# Fitting a nanobody to a glutamine-rich patch of Bm12940

A glutamine sits on a helix of Bm12940, a protein from the Spiruromorpha nematodes, with the starting nanobody gathered around it. Its amide can both donate and accept hydrogen bonds, while its carbon stem offers something to pack against. All structures here are computed, and each mutation's effect is inferred from the predicted interface, not measured.

Target sequence, possibly a single domain: MIPITKVHVRKQTTDFLMSCSLPIENAFVSAKRVLGIKHELMRKEIILRRSAPSERLGLGIAIESDDNNNKVICVRIEQVDPYSIASRSGLQVGDRVWSVAGTDVHQCTRIQCLSLLQQPAMSVTMVVSRQNTLVSFSTV

Starting nanobody: QVQLVESGGGLVQPRGSLRLSCAASGFTGSIRFISWYRQAPGKEREMVSTINLKYGITNYSDSVKGRFTISRDNAKNTVYLHMNSLKPEDTAVYYCNALTKYGNPWGQGTQVTVSS

Folding the sequences together gives this model.
């Protein structure tokens, strides 16, 4: 059995905290600059290794795509099951996915992106970015 | 470095059948997916079907599911779209697209017209 990854397709959202992009820049970035708070994106290569092709990865993703599902705008990790391959490999909820198995997800449709995760591969490499918050008082 | 050439378009009566071909050349080993898209006059291009070349996994849009079949001949580097039970709303220019490690080339398109 090919492991099933739960997928939730969202329309373009106005929710600041649910967007795949960085927080809306106009208000939030201005407040961060005054306080010296910055968000840094850390790029990570994460390898998900199965012991059998049917083993579940234990992750759920959210895909934001255009109205016709012709083009992926953003893929984000929405769920990481406890004690799963995904959890042990270091994936975290909120990670933005840039590539799966060497394929840039932004070149995919939603269906192609799902197909990459449904492959019965023993090893799946993901490139993700993760937001880390830094507090500094460099200049104001 | 991948080129795609579509063929097999034409004029077909409703409920008829047609087979489109997408011949790939160049660095075909880099291809992850071959897909068929279509664009009707005044509409946005939409995906019709896609095939994962390594595993043969196929997917279809709801509008063509059960009527169209995508298949491949790896020896000829060719992907086919078998279209059955054609309807006037299937009238469009059909494009082949490759998703490769290095880019997303398109074919020039082939016209399919289903008479009213």
């Amino acid at each position: 059995m090919i492991p099933i990854t739960k997928v939730h397709v969202r329309k373009q959202t106005t929710d600041f905290l649910m967007s795949c992009s960085l927080p809306i820049e106009n208000a939030f970035v201005s407040a961060k600059r005054v306080l010296g708070i910055k968000h840094e994106l850390m790029r990570k290569e994460i390898i998900l290794r199965r012991s059998a092709p049917s083993e579940r990865l234990g992750l759920g993703i959210a895909i934001e795509s255009d109205d016709n599902n012709n083009k992926v705008i953003c893929v984000r990790i929405e769920q990481v099951d406890p004690y799963s391959i995904a959890s042990r490999s270091g994936l975290q909820v909120g990670d933005r996915v840039w590539s799966v198995a060497g394929t840039d997800v932004h070149q995919c449709t939603r269906i192609q992106c799902l197909s990459l995760l449904q492959q019965p591969a023993m090893s799946v490499t993901m490139v993700v970015s993760r937001q880390n918050t830094l507090v500094s008082f460099s200049t104001v | 470095q991948v080129q795609l050439v579509e063929s097999g378009g034409g004029l077909v009566q409703p409920r008829g059948s047609l087979r489109l071909s997408c011949a790939a050349s160049g660095f075909t080993g880099s291809i992850r997916f071959i897909s068929w898209y279509r664009q009707a006059p005044g509409k946005e291009r939409e995906m019709v079907s896609t095939i994962n070349l390594k595993y043969g996994i196929t997917n279809y849009s709801d509008s063509v599911k059960g009527r169209f079949t995508i298949s491949r001949d790896n020896a000829k580097n060719t992907v086919y779209l078998h279209m059955n039970s054609l309807k006037p709303e299937d009238t469009a220019v059909y494009y082949c697209n490759a998703l490769t490690k290095y880019g997303n080339p398109w074919g020039q398109g082939t016209q399919v017209t289903v008479s009213s």

Numbering runs sequentially along each chain, not by an antibody scheme. That glutamine is the target's Gln112. The binder's Ser35 and Thr50 hydrogen-bond to it, and Phe33 and Met47 lie against it. Further along, the binder's CDR2 loop meets target Gln119 and Pro120, while Leu99 in CDR3 rests on target Gln107 and Cys108. Each round mutates the best design so far, called the reference.

Round 1. For binding to the target, G56S with I57L in CDR2 is predicted to be beneficial. Position 56 makes no lasting contact as either glycine or serine. Ile57 reached only the target's Gln119, whereas Leu57 also lies against Ser115 and Gln118, and the binder's Tyr55 picks up target Ala121. Leucine branches further from the backbone, which may suit this end of the helix, though the round cannot separate the mutations. Both enter the reference.

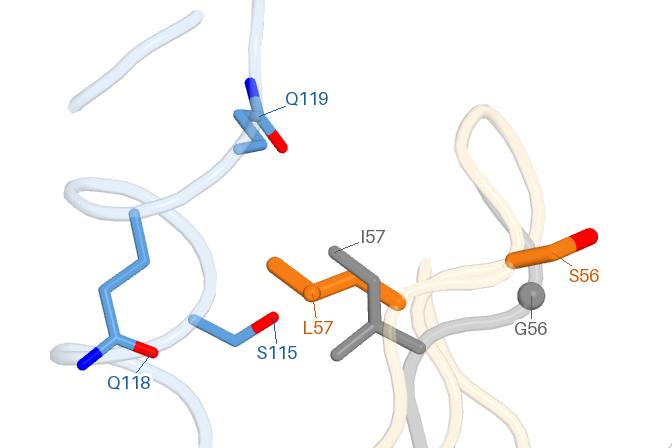
I57L and G56S near target Ser115, Gln118 and Gln119, with old side chains gray, new ones orange and target residues blue. Dashes in these pictures mark polar contacts in a single prediction; some don't hold up in repeat predictions, and the text doesn't count them.

Round 2. With L99G in place, predicted binding is far weaker than for the reference. Leu99 in CDR3 rests on the target's Gln107, and with glycine there is no reliable pose. Removing the side chain probably costs that packing and may also loosen the loop. Leu99 stays.

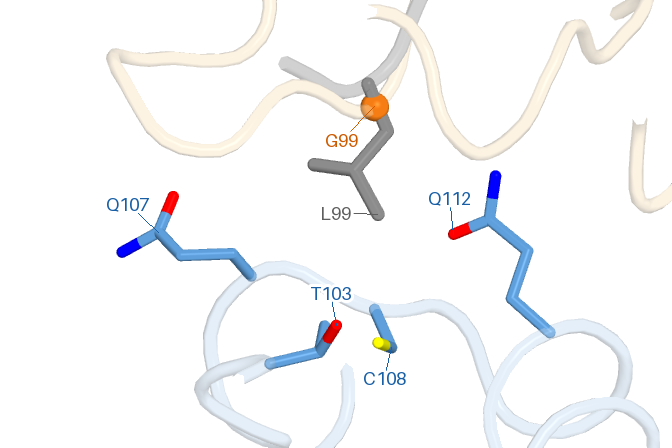
L99G beside target Gln107, Cys108 and Gln112.

Round 3. Relative to the reference, F33T in CDR1 is expected to bind much worse. Phe33 spreads its ring over the target's Gln112, Ser115 and Leu116, and the threonine variant has no convincing placement. A short, polar side chain probably cannot cover that stretch of helix, so the mutation is dropped.

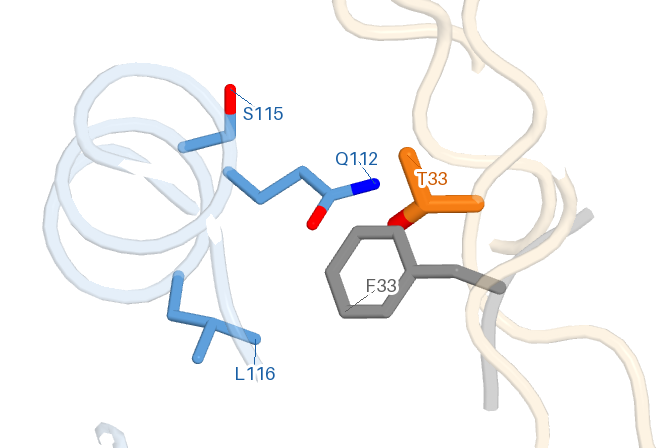
F33T facing target Gln112, Ser115 and Leu116.

Round 4. L99F with N104D, both in CDR3, is likely a major setback for binding. Leu99 packs against the target's Gln107, which Asn104 only grazes, and the double mutant cannot be placed with confidence. The ring may fit poorly, or the new charge may be badly positioned. Neither mutation is kept.

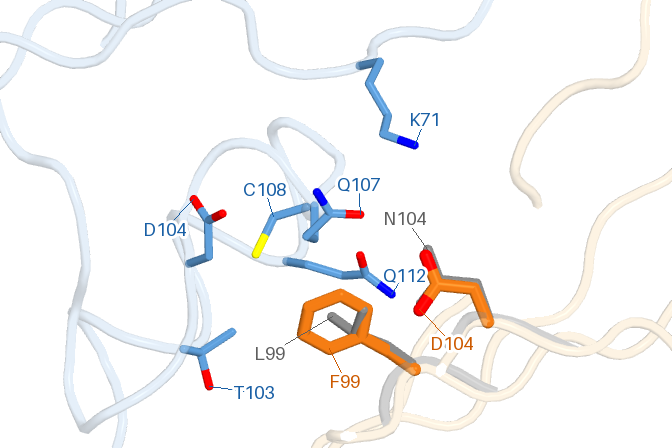
L99F and N104D laid onto the earlier pose, near target Lys71, Gln107 and Cys108.

Round 5. When introduced into this binder, N104E improves predicted binding. Where Asn104 merely brushed the target's Gln107, Glu104 forms a salt bridge with Lys71 in a target loop. Glutamate brings both a negative charge and extra reach, which plausibly turns a nearly idle position into a useful one. It joins the reference.

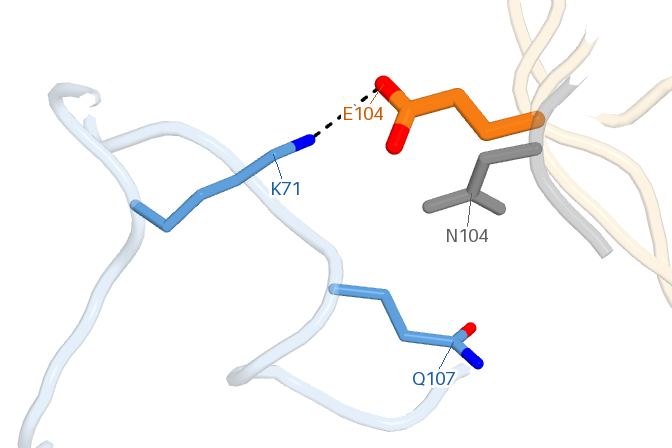
N104E with target Lys71 and Gln107.

Round 6. For binding, F33L with Y55D is predicted to be very harmful. Phe33 covers the target's helix from Gln112 to Leu116, and Tyr55 in CDR2 lies over Gln119, Pro120 and Ala121. With both rings gone, no dependable pose emerges. Leucine is smaller, and aspartate puts a charge by an uncharged loop, so either could be responsible. Both are discarded.

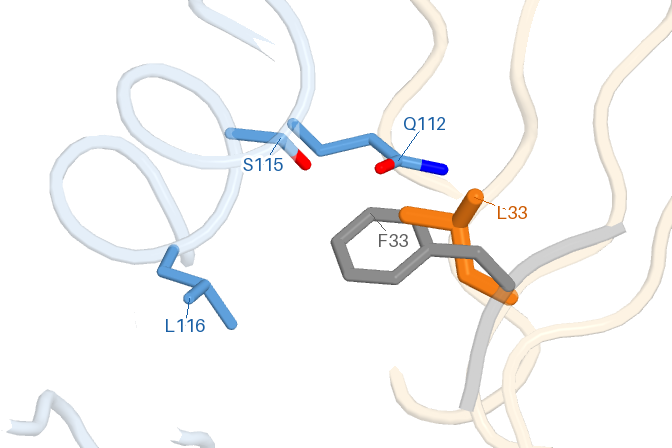
F33L laid onto the earlier pose, against target Gln112, Ser115 and Leu116.

Round 7. With L57I in place, modelled binding is weaker than for the reference. Restoring isoleucine keeps the packing on target Gln118 and Gln119 but loses Ser115. Since Ser56 is still present, this isolates a benefit of the leucine from round 1. The side chains are isomers, so shape is the likely reason. Leu57 stays.

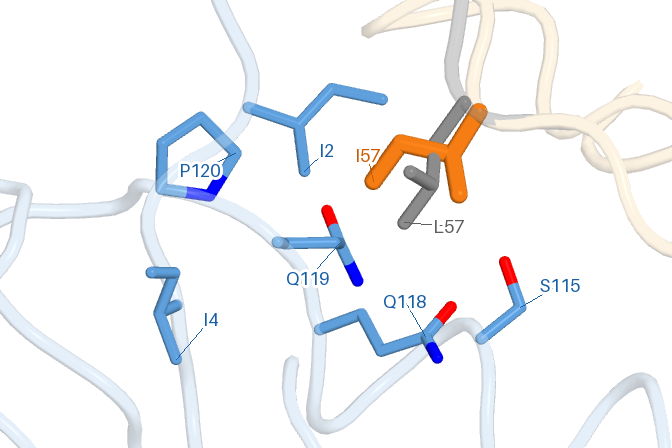
L57I beside target Ser115, Gln118 and Gln119.

Round 8. Relative to the reference, T50I with L99M is expected to bind far worse. Thr50 in CDR2 both packs on and hydrogen-bonds to the target's Gln112, while Leu99 meets Gln107. The variant has no trustworthy pose. Isoleucine cannot supply the hydroxyl and methionine is more flexible than leucine, but their effects cannot be separated. The reference stands.

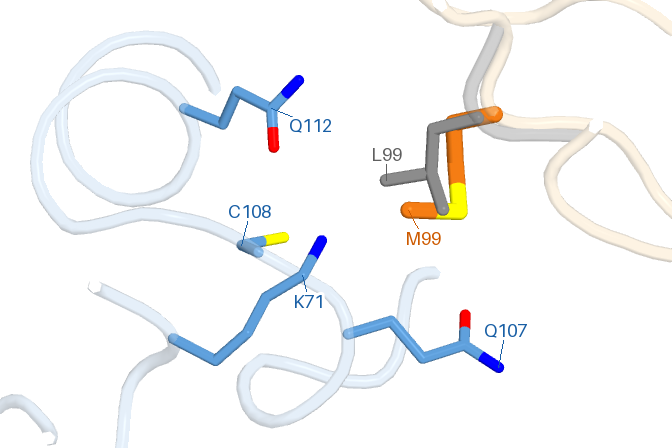
L99M laid onto the earlier pose, near target Gln107, Cys108 and Gln112.

Round 9. F33S is likely a large setback for binding. Serine leaves little to replace the ring that covered target Gln112, Ser115 and Leu116, and the binder's placement becomes uncertain. As with threonine, a small hydroxyl-bearing residue seems a poor substitute for a broad nonpolar face. Phe33 remains.

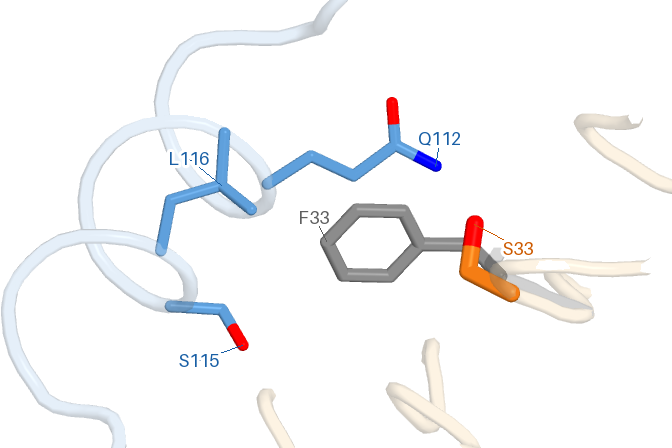
F33S laid onto the earlier pose, facing target Gln112, Ser115 and Leu116.

Round 10. When introduced together, N52H and L57F in CDR2 severely impair predicted binding. The binder adopts a different pose. Asn52 hydrogen-bonded to the target's Gln119, but His52 bonds to Ser115. Phe57 leaves Gln118 and Gln119 for Thr103, Gln112, Ser115 and Leu116, much of it surface that the binder's Phe33 covers in the reference. The bulkier pair may not fit the original arrangement, and is not kept.

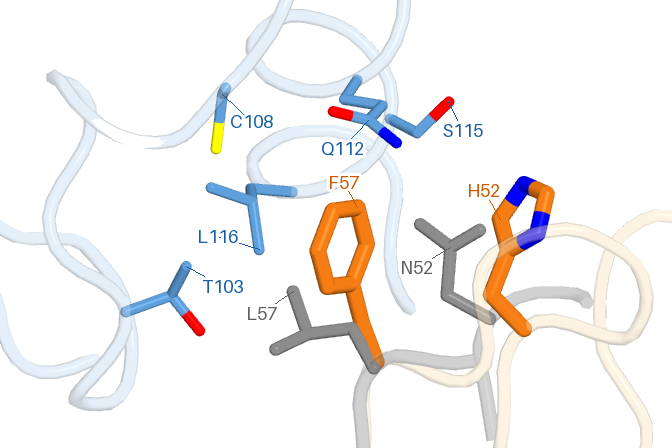
L57F and N52H near target Thr103, Gln112, Ser115 and Leu116, with the old binder laid onto the new pose.

Round 11. For binding, Y55F is predicted to be strongly harmful. Tyr55 rests on the target's Gln119, Pro120 and Ala121, and removing just its hydroxyl leaves no credible pose. No hydrogen bond to the target is seen for that hydroxyl, so the contacts do not explain the loss. Tyr55 stays.

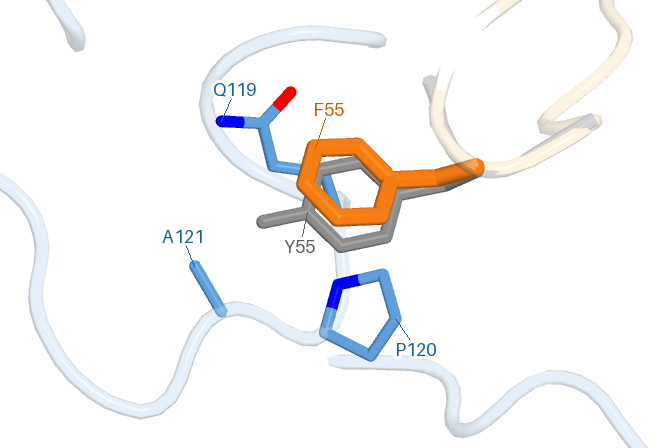
Y55F laid onto the earlier pose, by target Gln119, Pro120 and Ala121.

Round 12. With N52D and Y55A in place, predicted binding is weaker than for the reference. Asp52 gives up the hydrogen bond to target Gln119 and only skims Leu116. Ala55 retains a faint touch on Gln119 and Pro120 where tyrosine packed. The binder's Arg32 also loses its hydrogen bond to the backbone of target Gly102. Any of these losses could contribute, and the pair is set aside.

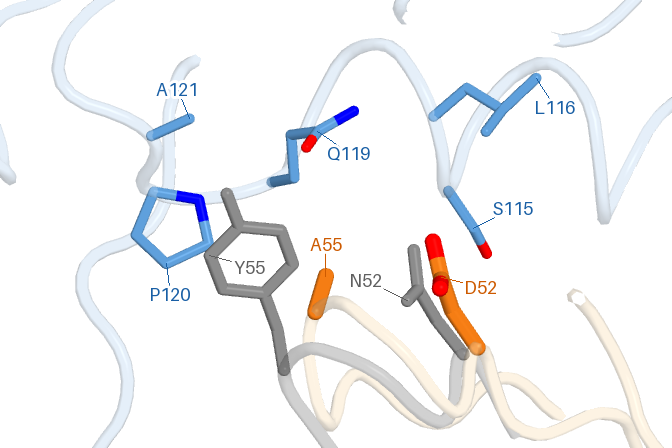
Y55A and N52D near target Leu116, Gln119 and Pro120.

Round 13. Relative to the reference, L57D with L99M is expected to bind much worse. Leu57 packs on target Ser115, Gln118 and Gln119, and Leu99 on Gln107, but the variant finds no reliable placement. Burying aspartate's charge could be costly. However, L99M was also part of round 8 and could account for both results. Both leucines stay.

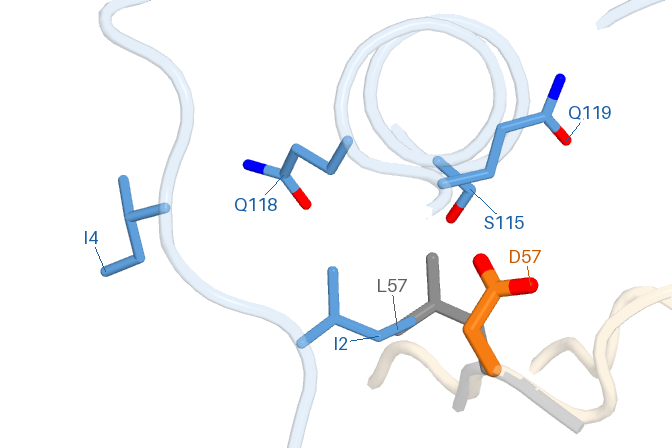
L57D beside target Ser115, Gln118 and Gln119.

Round 14. T50S is likely a serious setback for binding. The pose changes, and Ser50 hydrogen-bonds to the target's Gln119 instead of Gln112. Serine keeps threonine's hydroxyl but lacks its methyl group, which suggests that the methyl helps seat this residue against Gln112. Thr50 remains.

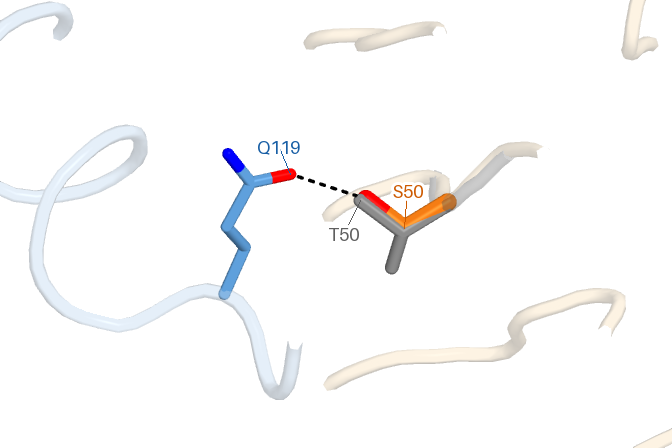
T50S with target Gln119, the old binder laid onto the new pose.

Round 15. When introduced into this binder, T50Q greatly impairs predicted binding. Threonine's close contact with target Gln112 gives way to an uncertain pose. Glutamine can form hydrogen bonds too, but is probably too long for this spot. Together with serine, it suggests that polarity needs the right shape here. The mutation is dropped.

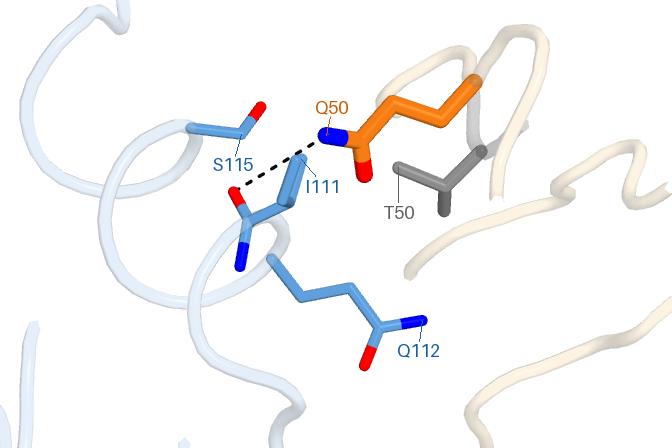
T50Q near target Ile111, Gln112 and Ser115.

Round 16. For binding, F33W with S35H in CDR1 is predicted to be very harmful. Phe33 packs on the target's Gln112 and Ser35 hydrogen-bonds to it. With both enlarged, no convincing pose is found. Crowding around the glutamine is a plausible cause, though neither mutation can be singled out. The reference is unchanged.

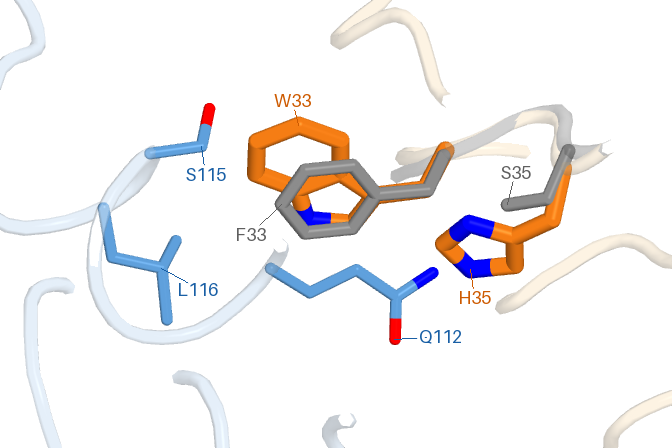
F33W and S35H laid onto the earlier pose, by target Gln112, Ser115 and Leu116.

Round 17. With N52L in place, predicted binding is stronger than for the reference. Asn52 hydrogen-bonded to the target's Gln119, and Leu52 packs against it instead. A hydrogen bond may earn little when water can provide the same thing, whereas a compact nonpolar side chain can cover part of the glutamine alongside the binder's Tyr55 and Leu57. Leu52 enters the reference.

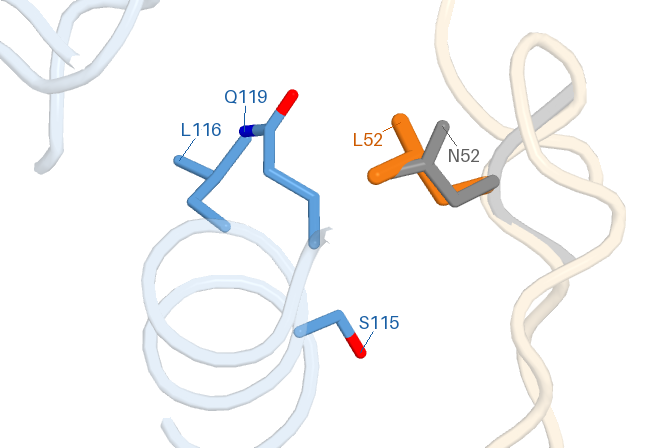
N52L beside target Ser115, Leu116 and Gln119.

Round 18. Relative to the reference, Y55G is expected to bind worse. Glycine keeps none of tyrosine's packing on target Gln119, Pro120 and Ala121. The binder's Leu52 gains a contact with target Leu116, but Met47 and Thr50 both lose target Ile111, suggesting a shift that reaches beyond the mutation. Why this costs less than Y55F did, in an earlier reference, is unexplained. Tyr55 stays.

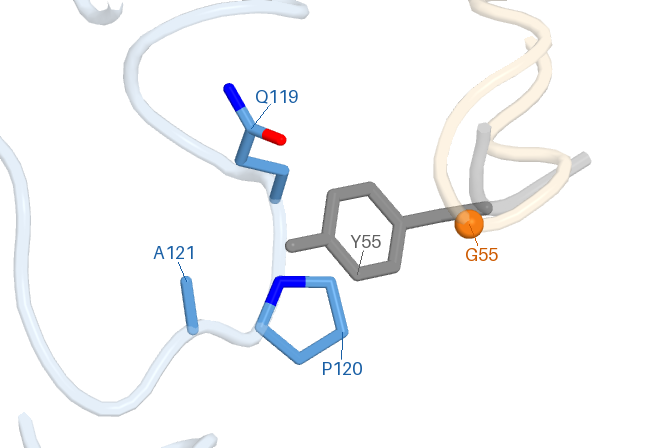
Y55G near target Gln119, Pro120 and Ala121.

The best design overall comes from round 17 and carries N52L, G56S, I57L and N104E. Its modelled interface is confident, and it is predicted to bind far better than the starting nanobody.

Final sequence: QVQLVESGGGLVQPRGSLRLSCAASGFTGSIRFISWYRQAPGKEREMVSTILLKYSLTNYSDSVKGRFTISRDNAKNTVYLHMNSLKPEDTAVYYCNALTKYGEPWGQGTQVTVSS

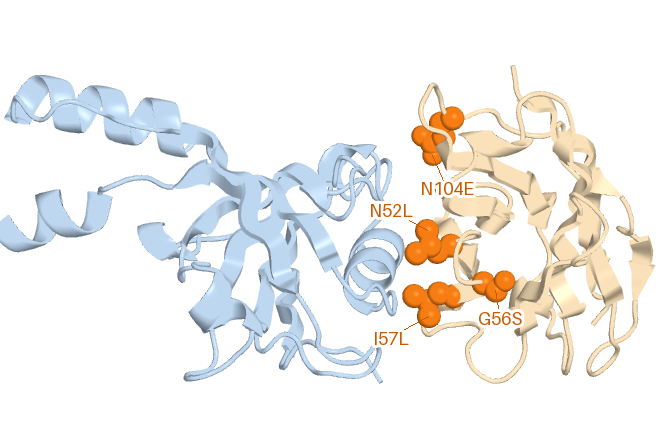
The final complex, with the target pale blue, the binder pale orange and side chains that differ from the start as orange spheres.

What does this target want from a binder? Around its Gln112, the predictions favor a close fit: a phenylalanine ring at binder position 33, and threonine at 50 to combine packing with a hydrogen bond. The binder's Ser35 also bonds to this glutamine, and Leu99 covers target Gln107 nearby. The binder's Arg32, Met47 and Asn59 add contacts but were never mutated.

Around the target's Gln119, the predictions favor nonpolar packing from leucines at 52 and 57, with tyrosine at 55 extending over target Pro120 and Ala121. Toward the target's Lys71, they favor glutamate at 104. Ser56 is carried along without any demonstrated benefit of its own.

The predictions argue against small polar residues at 33, glycine at 55 or 99, and even the seemingly mild T50S, Y55F and L57I. Extra bulk near Gln112 and aspartate in CDR2 also look unpromising, though most of that evidence comes from paired mutations.